Q: What is the target?

A: It is the long-chain acyl-CoA thioesterase FadM from Candidatus Cloacimonadota, or possibly one domain of it.

Q: Here is the target sequence: MIFEFRKRIYGYECDVYGHLNNANYLQILECARSEAMLEMDMSITRMRERNLQIFIRSFSLDYRKAIDLEEVIIVRSWYDKLTRVKGHWIQEILNSRQELCFRAEMIVVFASEGRSQRLPQDVYELFLSYKEPASDADPER

And the starting minibinder, 65 residues long: GITLTFPDVDESDYEEILEAIKAALEEFYENGESVTISIILDSDDPEALAAFREFILEIMASAFQ

Folding the sequences together gives this model.
Amino acid sequence: MIFEFRKRIYGYECDVYGHLNNANYLQILECARSEAMLEMDMSITRMRERNLQIFIRSFSLDYRKAIDLEEVIIVRSWYDKLTRVKGHWIQEILNSRQELCFRAEMIVVFASEGRSQRLPQDVYELFLSYKEPASDADPER
Amino acid sequence: GITLTFPDVDESDYEEILEAIKAALEEFYENGESVTISIILDSDDPEALAAFREFILEIMASAFQ
Repeated sequence: MIFEFRKRIYGYECDVYGHLNNANYLQILECARSEAMLEMDMSITRMRERNLQIFIRSFSLDYRKAIDLEEVIIVRSWYDKLTRVKGHWIQEILNSRQELCFRAEMIVVFASEGRSQRLPQDVYELFLSYKEPASDADPER
Repeated sequence: GITLTFPDVDESDYEEILEAIKAALEEFYENGESVTISIILDSDDPEALAAFREFILEIMASAFQ
């Protein structure tokens, strides 16, 4: 499943030049992932009740076009790799003209307070049911 | 396009990473140069991973102002 999160960009999120601030890209992406988890009925709160945490181990951030004040964006979010110990998130930000402005790839790992954690079977099966097939069938991946 | 890769970061790399990212993002905003930034923590320790998020947010906030 490809999750979509629609948002207008407001002044408090922008730099003095009227562009979306560098750090706020990451915060908006986090909002989009949180909304996706809510939609899967496995919110961050429900993960915490299960003593499960998700941490980011790597970022790949691709800045292609600046995003302007008051632009309405769509964040497209999906994961194309999932094991019981890690996942690979892909997030893209499109502007109102459907132009790709930003792309992120993240490796996430699962943990429980102080230790790496394998996902419980039910959580793993739930997340697996929303996984996209690998979009780039690169034989060297 | 400009590509920056930081394959195994720790807190001692902060100033080096900040300066490189700041320079690259100036090219993006001023000249429309596309920029790819890859930052990797070689650890599965949850304490290190939690600190990594704050480290990245601080760098990205500081790189422009």

Where does it sit?

A: The binder's second strand pairs with the target strand spanning R57 to Y63. Its first helix lies near target N22 and Y63, while its second runs from target F55 past E30 toward N22. All structures and outcomes here are model predictions, untested by experiment. Each mutant is compared with the reference, the best design so far.

Q: What does S34->D/F64->M do?

A: It ranks about the same, so the starting design remains the reference. In a binder loop, D34 rests against target R64, which serine only grazes. On the second helix, M64 meets target N21, replacing a faint contact with N22. Neither contact brings an evident benefit.

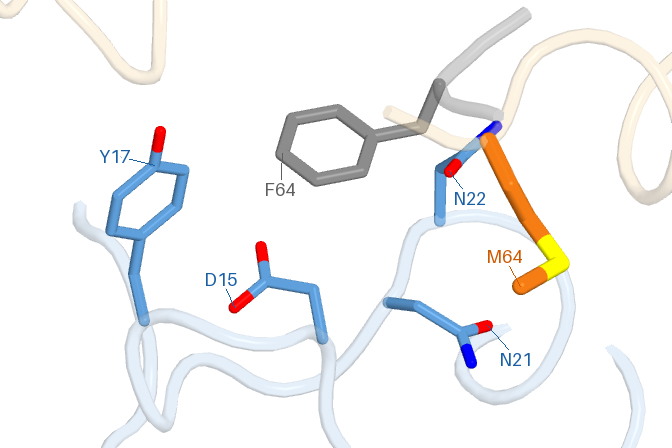
F64->M beside target N21 and N22, with the old side chain gray, the new one orange and target residues blue. These views use one predicted model apiece and draw its polar contacts as dashes; the text follows the consensus of the predictions, so the two can differ.

Q: How about L49->P/F52->E?

A: This mutant ranks far worse. On the binder's second helix, L49 covers target F55, R57 and V109, and F52 covers target I56, R57 and F59. Proline retains only F55, and glutamate just brushes I56. Lost nonpolar packing is a likely cause, and proline may also distort the helix.

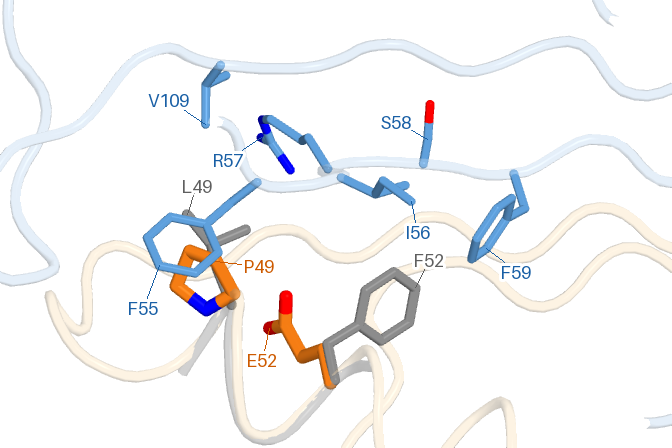
L49->P/F52->E with target F55, I56, R57, F59 and V109.

Q: And F28->L/A61->G?

A: It ranks far lower. The first helix's F28 spreads across target Y63 through A66, whereas leucine reaches only Y63 and K65. Binder Y29 also loses its hydrogen bond to target N22. Binder A61 has little contact to lose, but glycine could loosen the second helix, so either edit may contribute.

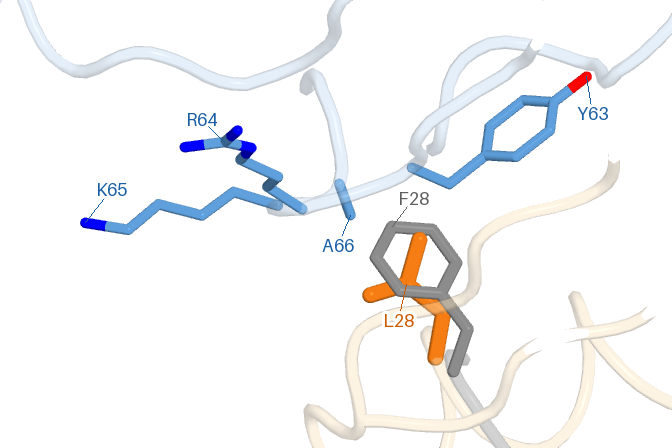
F28->L with target Y63, R64, K65 and A66.

Q: What happens with L25->Q/F52->L?

A: The pair is predicted to weaken binding. On the first helix, Q25 keeps leucine's contact with target N22 but loses Y63. Binder L52 merely skims target R57, giving up the ring's broad contact. Being hydrophobic may not be enough at that position.

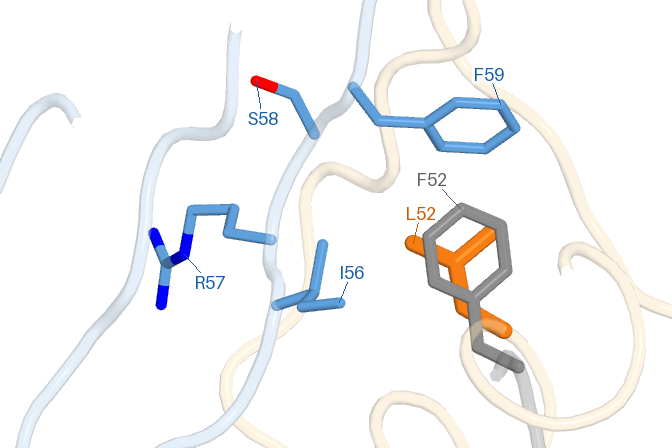
F52->L with target I56, R57, S58 and F59.

Q: What about I40->T/F64->S?

A: It ranks better and becomes the reference. On the pairing strand, T40 stays against target S58 and adds a hydrogen bond to it. Binder S64 contacts target N21 and hydrogen-bonds to the backbone and side chain of N22, which phenylalanine hardly reaches. Small hydroxyl groups plausibly suit these polar neighbors, though the edits' effects cannot be separated.

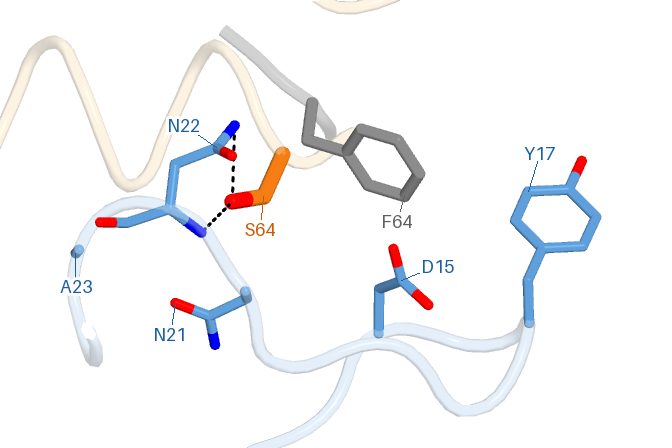
F64->S with target N21, N22 and A23.

Q: How does I39->L/S64->F fare?

A: Its rank is essentially unchanged, and the reference stays. Binder L39 preserves the strand's backbone hydrogen bond to target F59. Binder F64 trades serine's bonds to target N22 for packing against target D15 and Y17. Those bonds therefore seem replaceable, at least alongside L39.

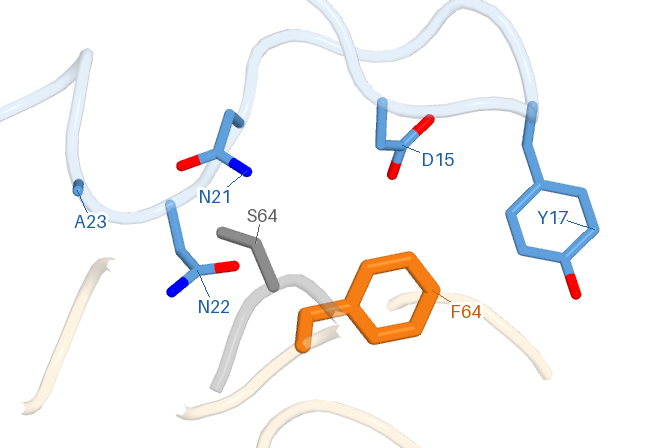
S64->F with target D15, Y17, N21 and N22.

Q: And I37->M/L49->T?

A: This one ranks far worse. Strand residue M37 keeps its backbone bond to target L61 and its contact with Y63, even adding packing against L61. Binder T49, however, holds target F55 but loses R57, and binder D42's salt bridge to R57 disappears. Thinner coverage there may outweigh the added contact, or methionine may fit poorly.

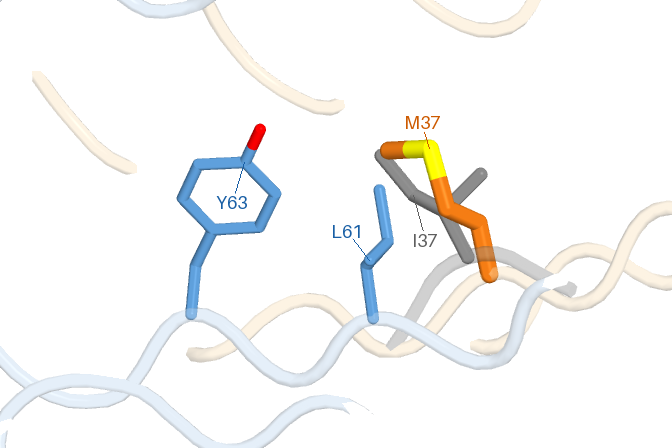
I37->M with target L61 and Y63.

Q: What comes of L25->V/I37->V?

A: Binding is predicted to weaken greatly. Binder V25 loses target N22, while V37 keeps its backbone pairing but no longer reaches target Y63. Hydrogen bonds from binder Y29 to target N22 and binder T40 to target S58 also go. The shorter side chains probably underfill this region.

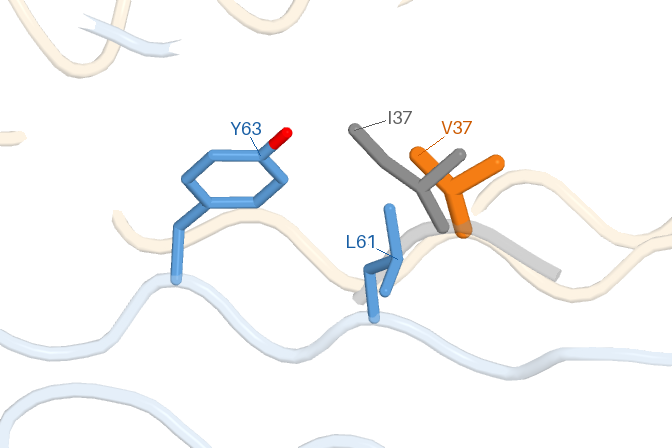
I37->V with target L61 and Y63.

Q: What about Y29->H/S64->H?

A: The mutant ranks much lower. On the first helix, Y29 lies against target H19 and A66 and hydrogen-bonds to N22 and the L20 backbone. Histidine keeps only N22 of these, turning to target D15 and Y17. Binder H64 loses serine's hydrogen bonds and scarcely meets target N21. The new contacts apparently fail to compensate.

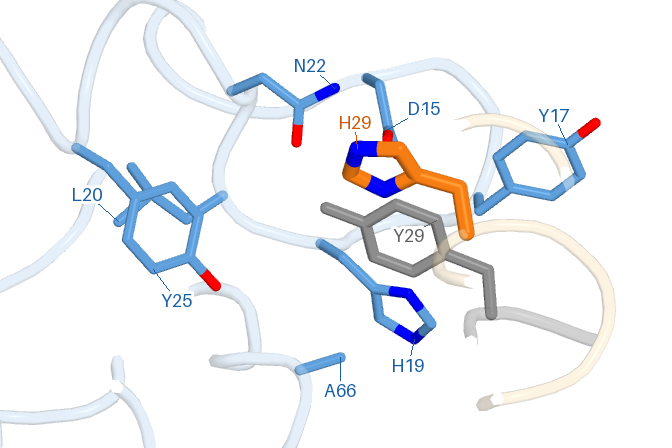
Y29->H with target D15, Y17, H19, L20, N22 and A66.

Q: How does F28->V/D44->E compare?

A: It ranks far worse. Binder V28 retains only a glancing contact with target Y63. In the loop, E44 preserves the salt bridge to target R57 but loses a backbone hydrogen bond to target S116. Together with the F28->L mutant, this suggests a need for the large ring, though neither isolates it.

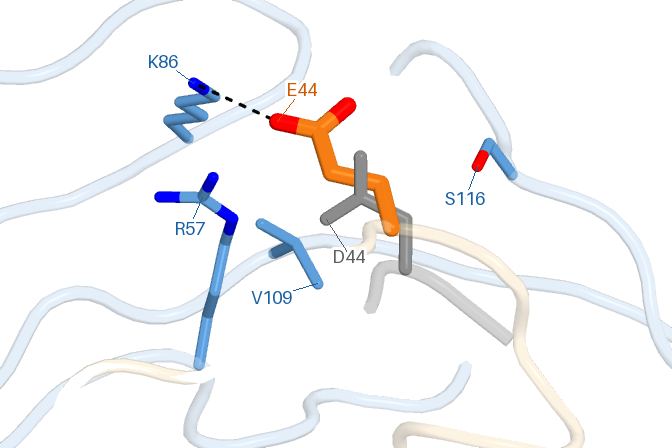
D44->E with target R57 and S116.

Q: And F52->D/R53->E?

A: A large weakening of binding is predicted. Binder D52 has no lasting contact where phenylalanine covers the target strand. Binder E53 touches target I56 but forfeits arginine's salt bridge to target E30. Acidic groups seem poorly matched to a partly nonpolar patch beside a glutamate.

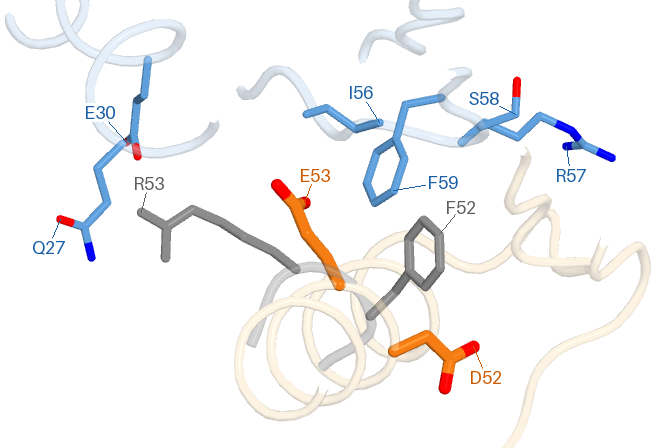
F52->D/R53->E with target E30, I56, R57 and F59.

Q: What does I39->L/L57->Y do?

A: It ranks higher, and both edits enter the reference. On the second helix, Y57 keeps leucine's contact with target L26, extends to Q27, and hydrogen-bonds to E30 and the L26 backbone. Binder L39 pairs with target F59 as before, although binder F52 loses that neighbor. Tyrosine's ring and hydroxyl offer the likelier explanation, but L39 may contribute.

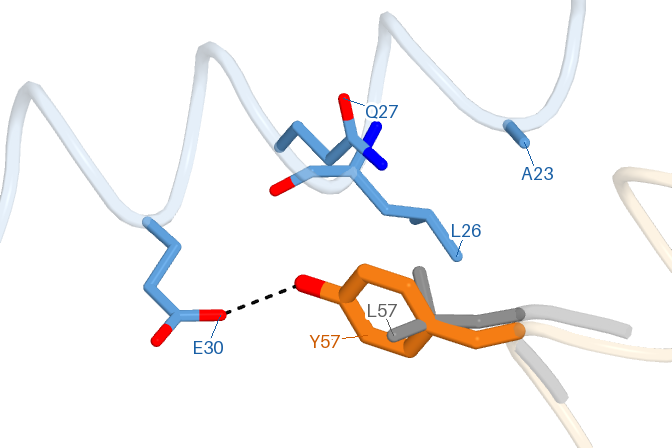
L57->Y with target L26, Q27 and E30.

Q: How about V35->E/D45->N?

A: That mutant ranks far lower. Strand residue E35 keeps the backbone bond to target Y63, and loop residue N45 loses only a marginal contact with target G114. Binder Y29 also leaves target A66. These small changes do not explain so large a drop.

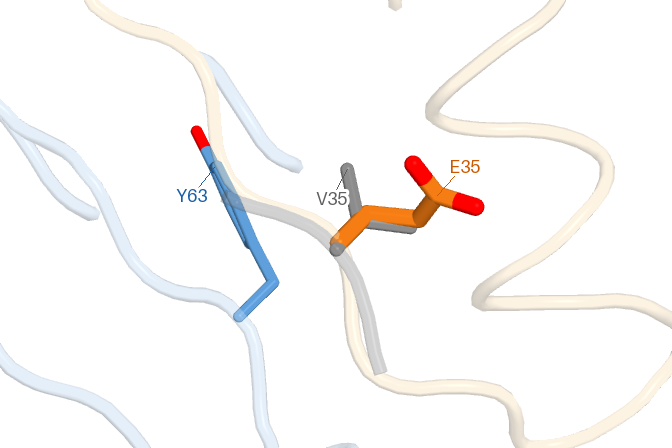
V35->E with target Y63.

Q: And Y29->E/P46->L?

A: The pair is predicted to strengthen binding and is carried into the reference. Binder E29 gives up tyrosine's packing and its bond to target L20, but hydrogen-bonds to target H19 and N22, despite the nearby negative charge of target D15. At the start of the second helix, L46 meets the same target residues as proline: F55, A111, G114 and R115. Leucine may fill that patch better, but the contacts do not settle which edit helps.

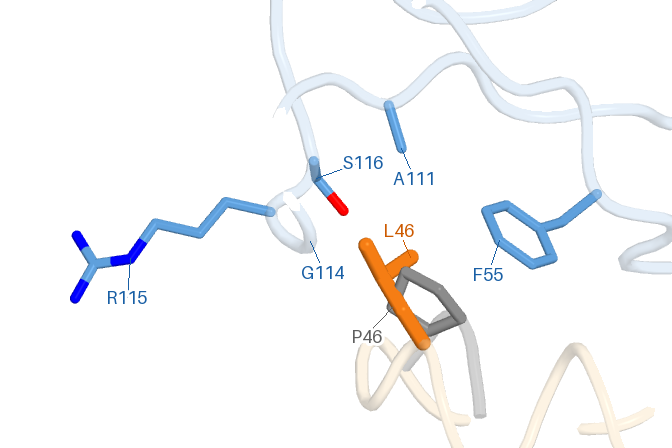
P46->L with target F55, A111, G114 and R115.

Q: What happens with L49->W/F52->Q?

A: It ranks far worse. Binder W49 keeps target F55 but exchanges R57 for V109 and S116. Binder Q52 still contacts target I56 and adds hydrogen bonds to the backbone there and at R57. Meanwhile, binder T40 and S43 lose their bonds to the target strand. Tryptophan's bulk or glutamine's polarity may disturb the fit.

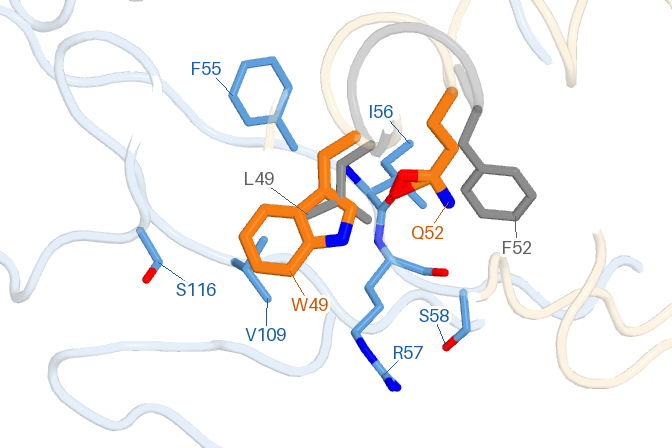
L49->W/F52->Q with target F55, I56, R57, V109 and S116.

Q: What about L25->R/M60->R?

A: This mutant ranks much lower. Binder R25 keeps target N22 and Y63 and gains a hydrogen bond to N22. On the second helix, R60 forms a salt bridge with target E30 but abandons methionine's contacts with target L61 and Y63. Placing charges in this largely nonpolar region probably costs more than the new bonds return.

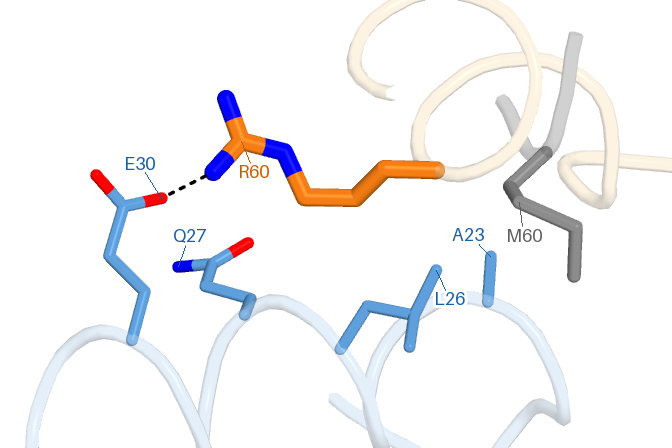
M60->R with target L26, Q27 and E30, the old binder superimposed on the new pose.

Q: Which design is best overall?

A: The one carrying Y29->E/I39->L/I40->T/P46->L/L57->Y/F64->S. It ranks far better than the start, and its interface is predicted with confidence.

Its sequence is: GITLTFPDVDESDYEEILEAIKAALEEFEENGESVTISLTLDSDDLEALAAFREFIYEIMASASQ

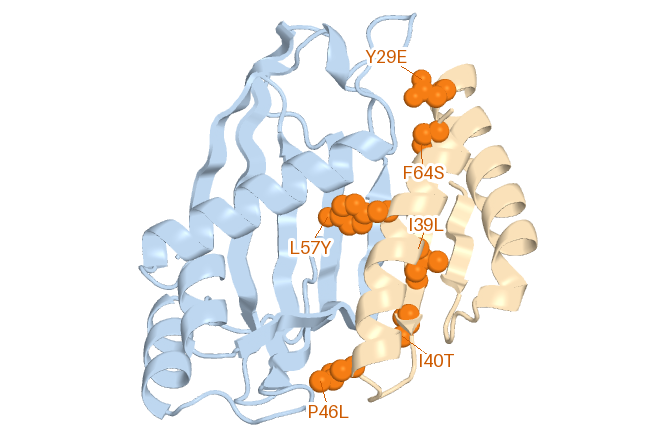
The whole final complex, with the target pale blue, the binder pale orange and side chains that differ from the start as orange spheres.

Q: What does this target want from a binder?

A: The predictions favor a strand whose positions 35, 37, 39 and 41 pair through the backbone with target Y63, L61, F59 and R57. Those binder positions are hydrophobic, while the hydroxyls of T36, S38 and T40 between them bond to target D62, S60 and S58.

They also favor substantial nonpolar side chains on the helices: binder L25, F28 and M60 around target Y63, and binder L46, L49 and F52 over target F55 to R57. Polar contacts border this core, with binder D44 facing target R57, and binder R53 and Y57 facing target E30. Binder E29 and S64 hydrogen-bond around target N22, although position 64 appears to accept methionine or phenylalanine too.

The predictions disfavor shrinking the core side chains or making them polar or charged, even when that adds a hydrogen bond or salt bridge. Because every mutant combines edits, these preferences are firmer for whole patches than for single positions.